Designing a nanobody against a bacterial zinc finger protein

The target, a bacterial zinc finger protein or one domain of it: MGSESMLKEMVCITCPIGCHLTIRQDGEEIEVSGNTCPRGKQYAIAEMTHPTRMLTTTVVIKNAIYHQIPVISSAPIPFDKIEETMKLLKEVVVTAPVHEKDIIVKDIFGLGIDMIASRSMKRVD

The starting nanobody: QVQLQESGGGLVQPGGSLRLSCAASGRTDSIHAAGWFRQAPGKGREFVASIYKYSDSTDYTDSVKGRFTISRDNAKNTMYLQMNNLKPEDTATYYCARATSGRDSTSEEGYDHWGQGTQVTVSS

A model of the two together, with the target as the first chain:
Amino acid sequence: MGSESMLKEMVCITCPIGCHLTIRQDGEEIEVSGNTCPRGKQYAIAEMTHPTRMLTTTVVIKNAIYHQIPVISSAPIPFDKIEETMKLLKEVVVTAPVHEKDIIVKDIFGLGIDMIASRSMKRVD
Amino acid sequence: QVQLQESGGGLVQPGGSLRLSCAASGRTDSIHAAGWFRQAPGKGREFVASIYKYSDSTDYTDSVKGRFTISRDNAKNTMYLQMNNLKPEDTATYYCARATSGRDSTSEEGYDHWGQGTQVTVSS
């Protein structure tokens, strides 16, 4: 009956209309519907071929009850930058106290994306 | 405790240059961001420049962009503010500040350690 294609929905942000887009991907073929203009299709294809995701991980913390503190990206990071970001974060060491939403690494690789603390940790001596 | 000491202030003519230094001592392993603020007579303290530890990302207030440069020497636990093409409106007491967290490096509330200030006066 149907193929095992991937189905995804998104809203086009290239104009004020805000079309609701339906994207079907079957292997490398991408089919877009719901767009009112050609830019909606171009937008959907770009999003499907340059994926991003939020990054959550930990960095080393000193002078806290735990030895690591969780951090999250302030925005989705391009997939091709995730490994480099993880390598950078392995070198990061912070010292308690750290407060939730504190910026741990600012503007990673010039992307305009920060890594921020996702929880607070108090200092212990 | 972190202790901060500014130096390098003084009297200069318009167009001149000064380099401010901020030496940190004590527990400096907790410093995450550093910045300069200034306070002119009769005004509130305003943000000038900041720098982050791990990315070397910098921010400047608009009135000093292109003229001031913040930098740091982690081996000496010292931060610098190079001030070029000084104008009379740059006259103020300049404070260095350090943050153990990175919440907002462009506002006073993001900083928890302050120096005592150094005077910069720009007049003919």

The site centres on the target's strand residues Val93 to Thr95 and Lys101 to Val105, with neighbouring loops and a helix bearing Leu88 and Glu91. The binder, numbered sequentially rather than by an antibody scheme, reaches it through CDR1 (around position 30), CDR2 (around 54) and CDR3 (around 102). All structures and outcomes here are computed predictions, not measurements. Each design is built on, and compared with, the best design so far, and every replacement is in the binder.

1. Q: What does Arg27→Glu/Asp29→Tyr/Tyr52→Trp do to the starting design?
A: Computed binding goes up, and all three replacements are kept. Position 27 loses a hydrogen bond to target Asn63, but also stops holding a positive charge near target Arg123. Position 29 trades a backbone hydrogen bond with target Thr95 for packing on Val93, while Trp52 lies against target Ile103 and Lys106 as tyrosine did. Less repulsion and more nonpolar contact may both contribute.

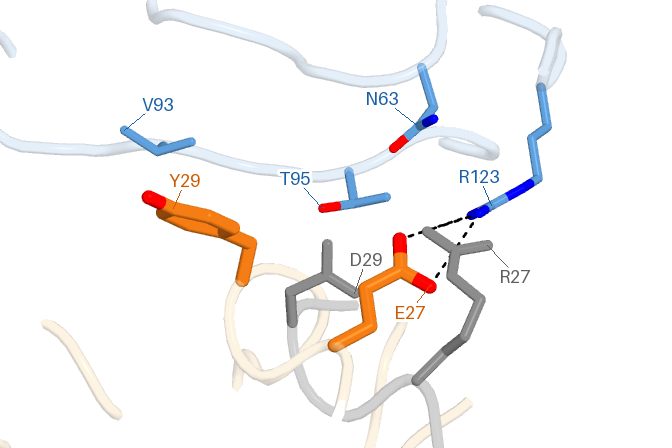
Asp29→Tyr and Arg27→Glu near target Asn63, Val93, Thr95 and Arg123, with old side chains gray, new ones orange and target residues blue. Only one of the repeated predictions is pictured each time, with dashes for its possible hydrogen bonds; the text counts only contacts that most of the models share.

2. Q: How does Glu27→Tyr/Tyr54→Thr fare?
A: It is a far poorer predicted binder, with no reliable placement on the target. Glu27 has no lasting contact to lose, whereas Tyr54 covers target Val92 and Val105 and hydrogen-bonds to the Val93 backbone. Threonine is probably too short to take over.

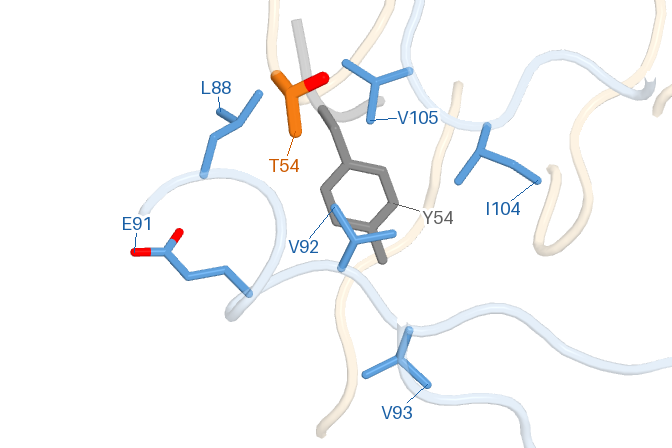
Tyr54→Thr beside target Val92, Val93 and Val105.

3. Q: What about Trp52→Glu/Tyr54→Trp?
A: Computed binding drops sharply, and the model cannot settle on a complex. Glutamate might seem to suit target Lys106, but it removes the ring lying against that residue and Ile103. With both positions changed, this says little about Trp54 itself.

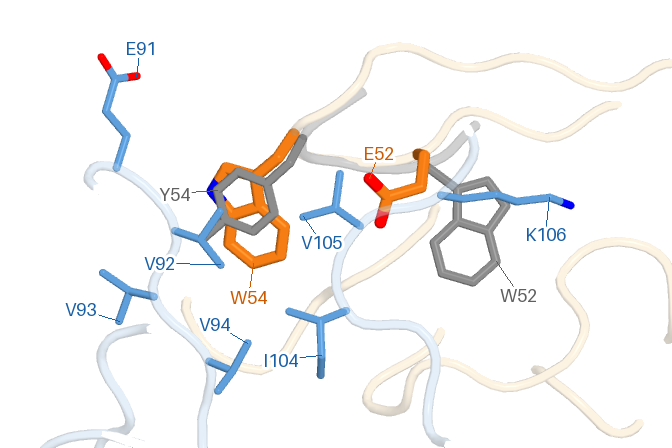
Tyr54→Trp and Trp52→Glu near target Val92, Ile104, Val105 and Lys106.

4. Q: Where does His32→Tyr/Trp52→Arg/Ser101→Tyr lead?
A: It is expected to hurt badly, leaving the binding geometry uncertain. Arginine may be repelled by target Lys106. The tyrosines may also crowd the places where His32 rests on target Val94 and Ile104 and Ser101 grazes Asp102.

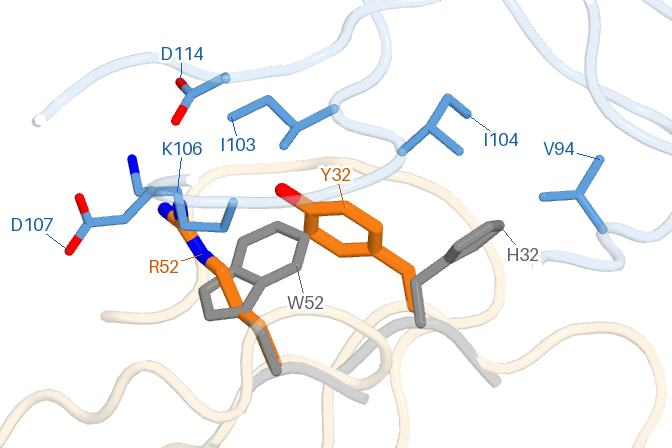
His32→Tyr and Trp52→Arg laid onto the earlier design's pose, near target Val94, Ile103, Ile104 and Lys106.

5. Q: What follows from Tyr29→Asp/Trp52→Gly/Asp56→Gly?
A: Computed binding falls steeply, and no dependable complex emerges. Asp56 makes no persistent contact, so the likelier cause is removing the rings that cover target Val93, Ile103 and Lys106.

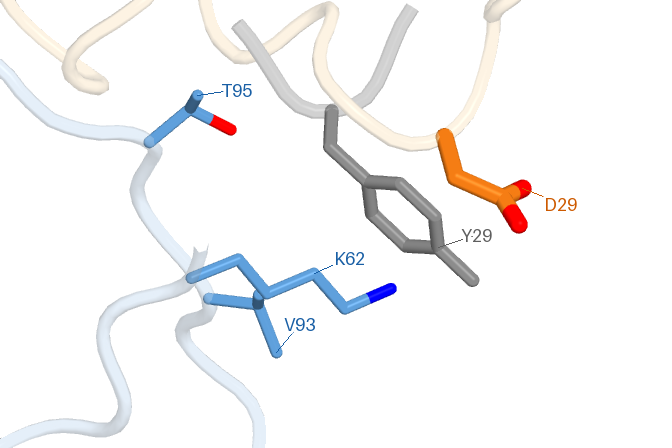
Tyr29→Asp near target Lys62, Val93 and Thr95.

6. Q: And Ser55→Asp/Gly102→Ile?
A: This pair is predicted to diminish binding greatly, and its placement is unresolved. Ser55 hydrogen-bonds to the backbone of target Lys106, and Gly102 pairs backbone to backbone with target Ile103. Aspartate would bring negative charge near target Asp107, and isoleucine's early branch may strain the backbone pairing.

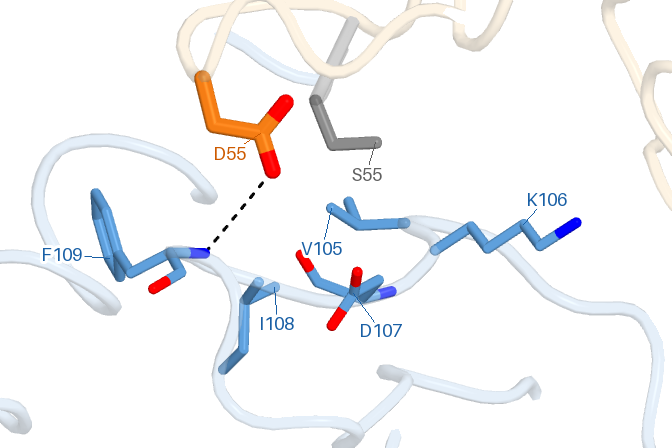
Ser55→Asp beside target Val105, Lys106 and Asp107.

7. Q: What happens with His32→Asn/Gly102→Leu?
A: The result is a better predicted binder and becomes the best design so far. Where histidine packs on target Val94 and Ile104, asparagine hydrogen-bonds to the backbone of Ile103 and Ile104, a job that suits its amide. Leu102 preserves the backbone bond to target Ile103. Binder Ser101 now hydrogen-bonds to target Asp102, and both it and Arg103 press against that residue, suggesting a better-seated CDR3.

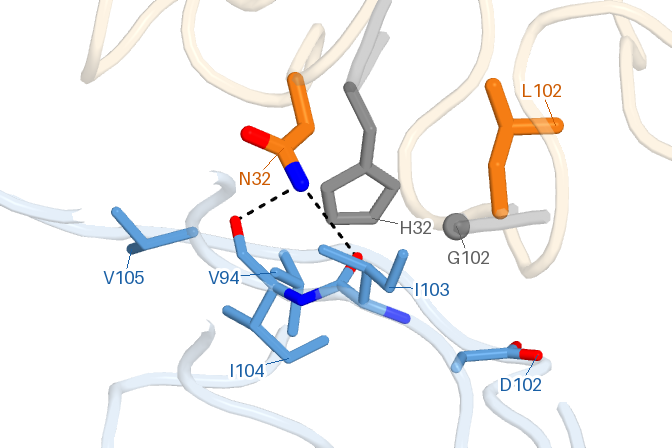
His32→Asn and Gly102→Leu near target Val94, Asp102, Ile103 and Ile104.

8. Q: How does Asn32→His/Leu102→Pro compare?
A: Computed binding goes far down. His32 touches target Val94 without making asparagine's hydrogen bonds. Pro102 rests on target Asp102 and Ile104 but loses the backbone bond to Ile103, plausibly because proline has no backbone NH. Binder Ser101 and Arg103 also let go of Asp102.

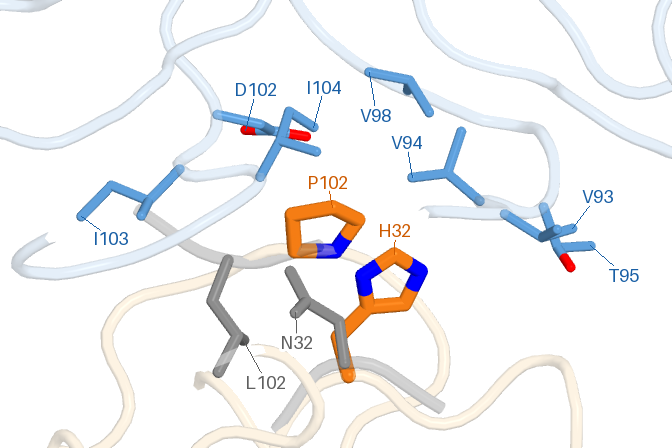
Asn32→His and Leu102→Pro near target Val94, Asp102, Ile103 and Ile104.

9. Q: What is the effect of Tyr54→Lys/Ser101→Gln?
A: It is expected to hurt considerably, despite several new contacts. Lys54 forms a salt bridge with target Glu91 and touches Leu88 and Val92, but gives up Val105 and the hydrogen bond to Val93. Gln101 bonds to the backbone of target Thr95 and Pro97 instead of to Asp102, and binder Asn32 shifts to the Val93 backbone. An exposed salt bridge may be poor compensation for a ring over nonpolar residues.

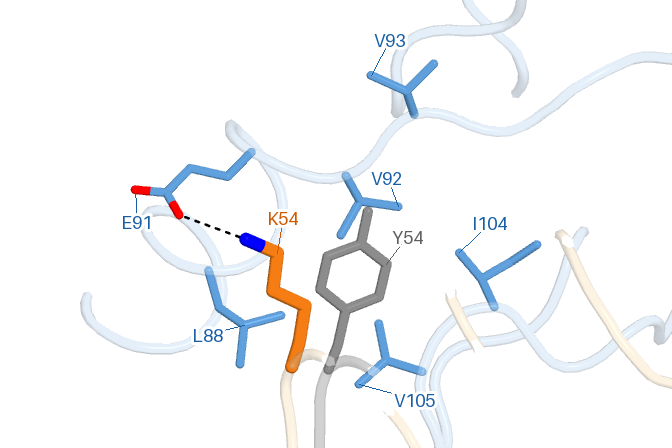
Tyr54→Lys among target Leu88, Glu91, Val92 and Val105.

10. Q: What comes of Glu27→Lys/Ser101→Arg?
A: This is a poorer predicted binder. Position 27 has no stable contact either way. Arg101 still touches target Asp102 but moves its hydrogen bond to His99, and binder Arg103 loses Asp102. The longer side chain may unsettle CDR3, though the contacts give no clear explanation.

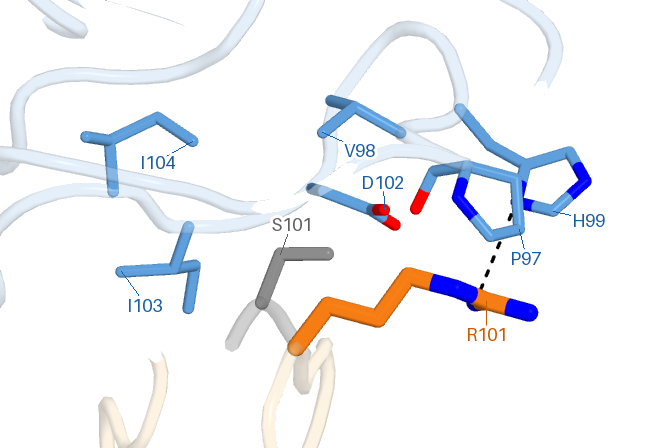
Ser101→Arg near target Val98, His99 and Asp102.

11. Q: How does Ser30→Arg/Tyr54→Trp turn out?
A: It is predicted to boost binding greatly, and both replacements are carried forward. Serine only rests on target Thr95, whereas Arg30 hydrogen-bonds to it and reaches Lys62. Trp54 loses the hydrogen bond to target Val93 but spans Leu88 and Glu91 as well as Val92 and Val105. Binder Asn32 switches to the Val93 backbone, Trp52 adds target Ile104, Ser55 adds Asp107, and Ser101 loses its bond to Asp102. Broader nonpolar coverage is a plausible cause, though neither replacement is tested alone. In hindsight, design 3 probably suffers from Glu52.

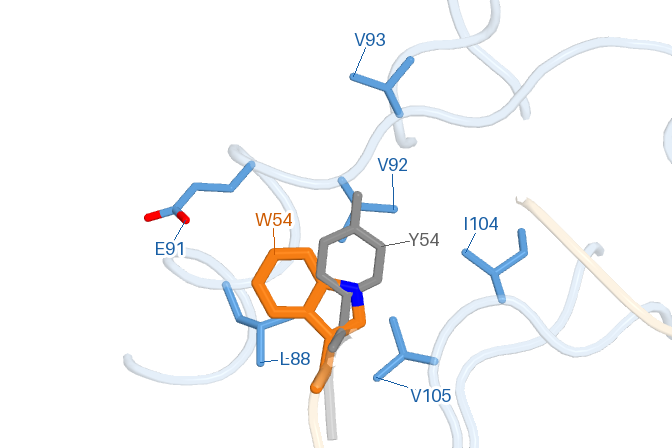
Tyr54→Trp among target Leu88, Glu91, Val92 and Val105.

12. Q: What does Tyr29→Leu/Leu102→Arg/Arg103→Lys bring?
A: Computed binding plunges, with no trustworthy arrangement of the two proteins. The replacements affect contacts with target Val93, Ile103 and Lys101, respectively. Leucine may cover Val93 less well than a ring, and Arg102 adds positive charge near Lys101.

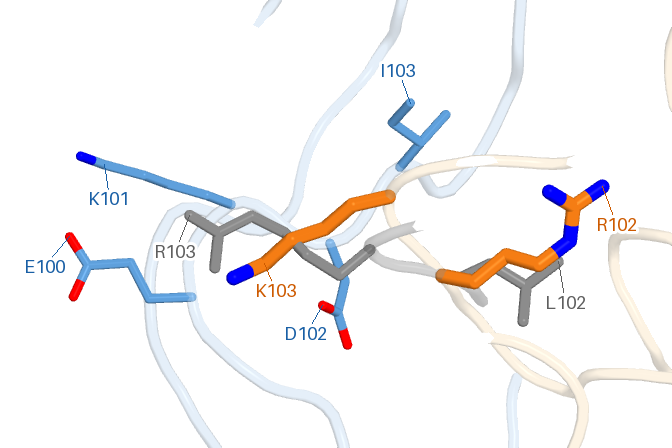
Arg103→Lys and Leu102→Arg near target Lys101, Asp102 and Ile103.

13. Q: What about Tyr29→Pro/Ser101→Thr?
A: It is a much poorer predicted binder. Thr101 improves on serine's glancing contacts, packing against target Val98 and Asp102 and hydrogen-bonding to the latter. But Pro29 leaves target Val93, binder Arg30 loses Lys62, Trp52 loses Ile104, and Asn32 returns to the Ile103 and Ile104 backbone. Proline may be reshaping CDR1.

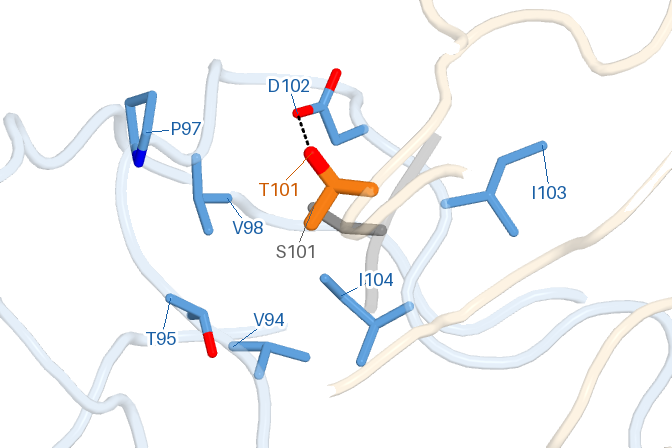
Ser101→Thr near target Pro97, Val98 and Asp102.

14. Q: How does Thr100→Ile/Leu102→Lys do?
A: It is expected to hurt severely, and the model finds no convincing fit. Thr100 sits on target Val94 and hydrogen-bonds to the Thr95 backbone, and isoleucine has no hydroxyl to offer there. Lys102 also puts a charge near nonpolar target Ile103.

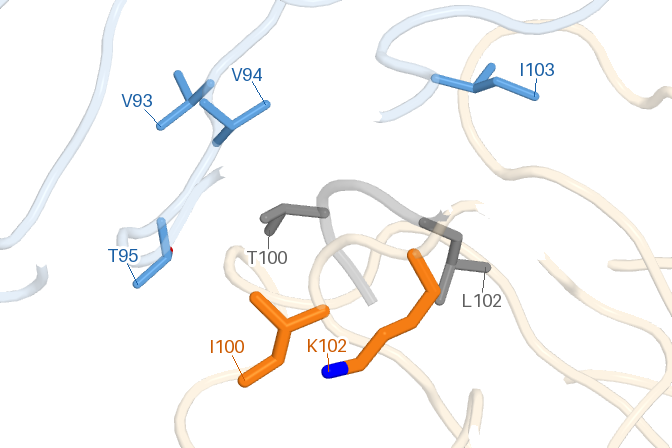
Thr100→Ile and Leu102→Lys near target Val94, Thr95 and Ile103.

15. Q: What results from Thr100→Tyr/Ser101→Met/Leu102→Lys?
A: Computed binding goes down a long way. Lys102 keeps the backbone bond to target Ile103 and Met101 lies against Val94 and Asp102, but Tyr100 loses both of threonine's contacts. Binder Tyr29 leaves target Val93, while Arg30 loses Lys62 and its hydrogen bond to Thr95 and approaches the like-charged Arg123. Bulk in CDR3 may be displacing CDR1.

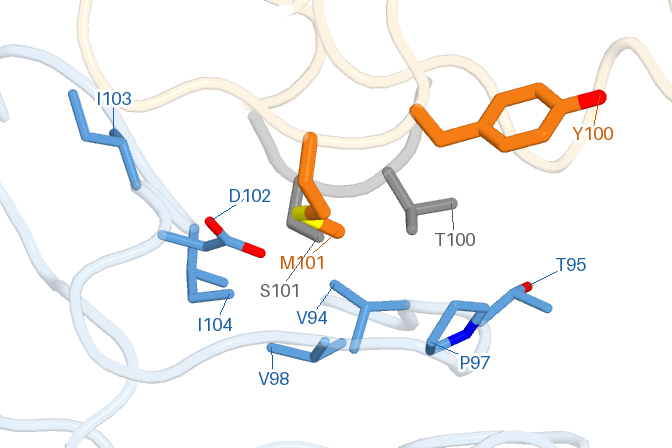
Ser101→Met and Thr100→Tyr near target Val94, Thr95 and Asp102.

The best overall is design 11, a far better predicted binder than the start, with a confidently modelled interface. It carries Arg27→Glu/Asp29→Tyr/Ser30→Arg/His32→Asn/Tyr52→Trp/Tyr54→Trp/Gly102→Leu.

Its sequence: QVQLQESGGGLVQPGGSLRLSCAASGETYRINAAGWFRQAPGKGREFVASIWKWSDSTDYTDSVKGRFTISRDNAKNTMYLQMNNLKPEDTATYYCARATSLRDSTSEEGYDHWGQGTQVTVSS

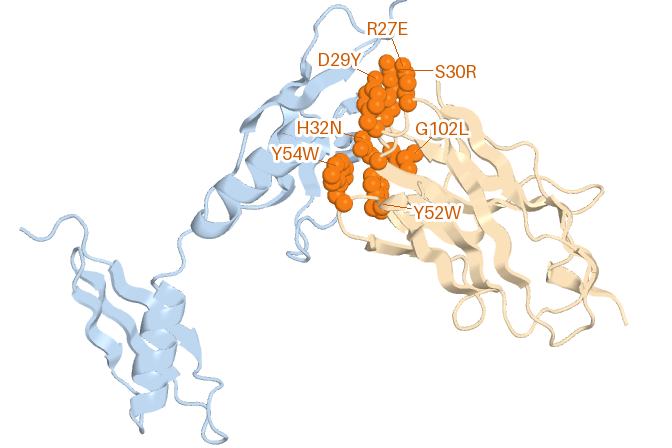
The whole final complex, with the target pale blue, the binder pale orange and side chains that differ from the start as orange spheres.

What does this target want? Since replacements always come in groups, preferences at single positions remain inferences. The predictions favor aromatic rings over its nonpolar strand residues: binder Tyr29 on Val93, Trp52 on Ile103, Ile104 and Lys106, and Trp54 across Leu88, Glu91, Val92 and Val105. They also favor hydrogen bonds to the target's backbone, from compact polar side chains at binder 32, 55 and 100 and from the main chain of Leu102. Binder Arg30 suits the reach to target Thr95 and Lys62, and serine remains the preferred residue at 101. They disfavor giving up the rings, proline at 29 or 102, replacing Thr100 with bulkier residues, and charge at 52, 54 or 102, even when a salt bridge is on offer.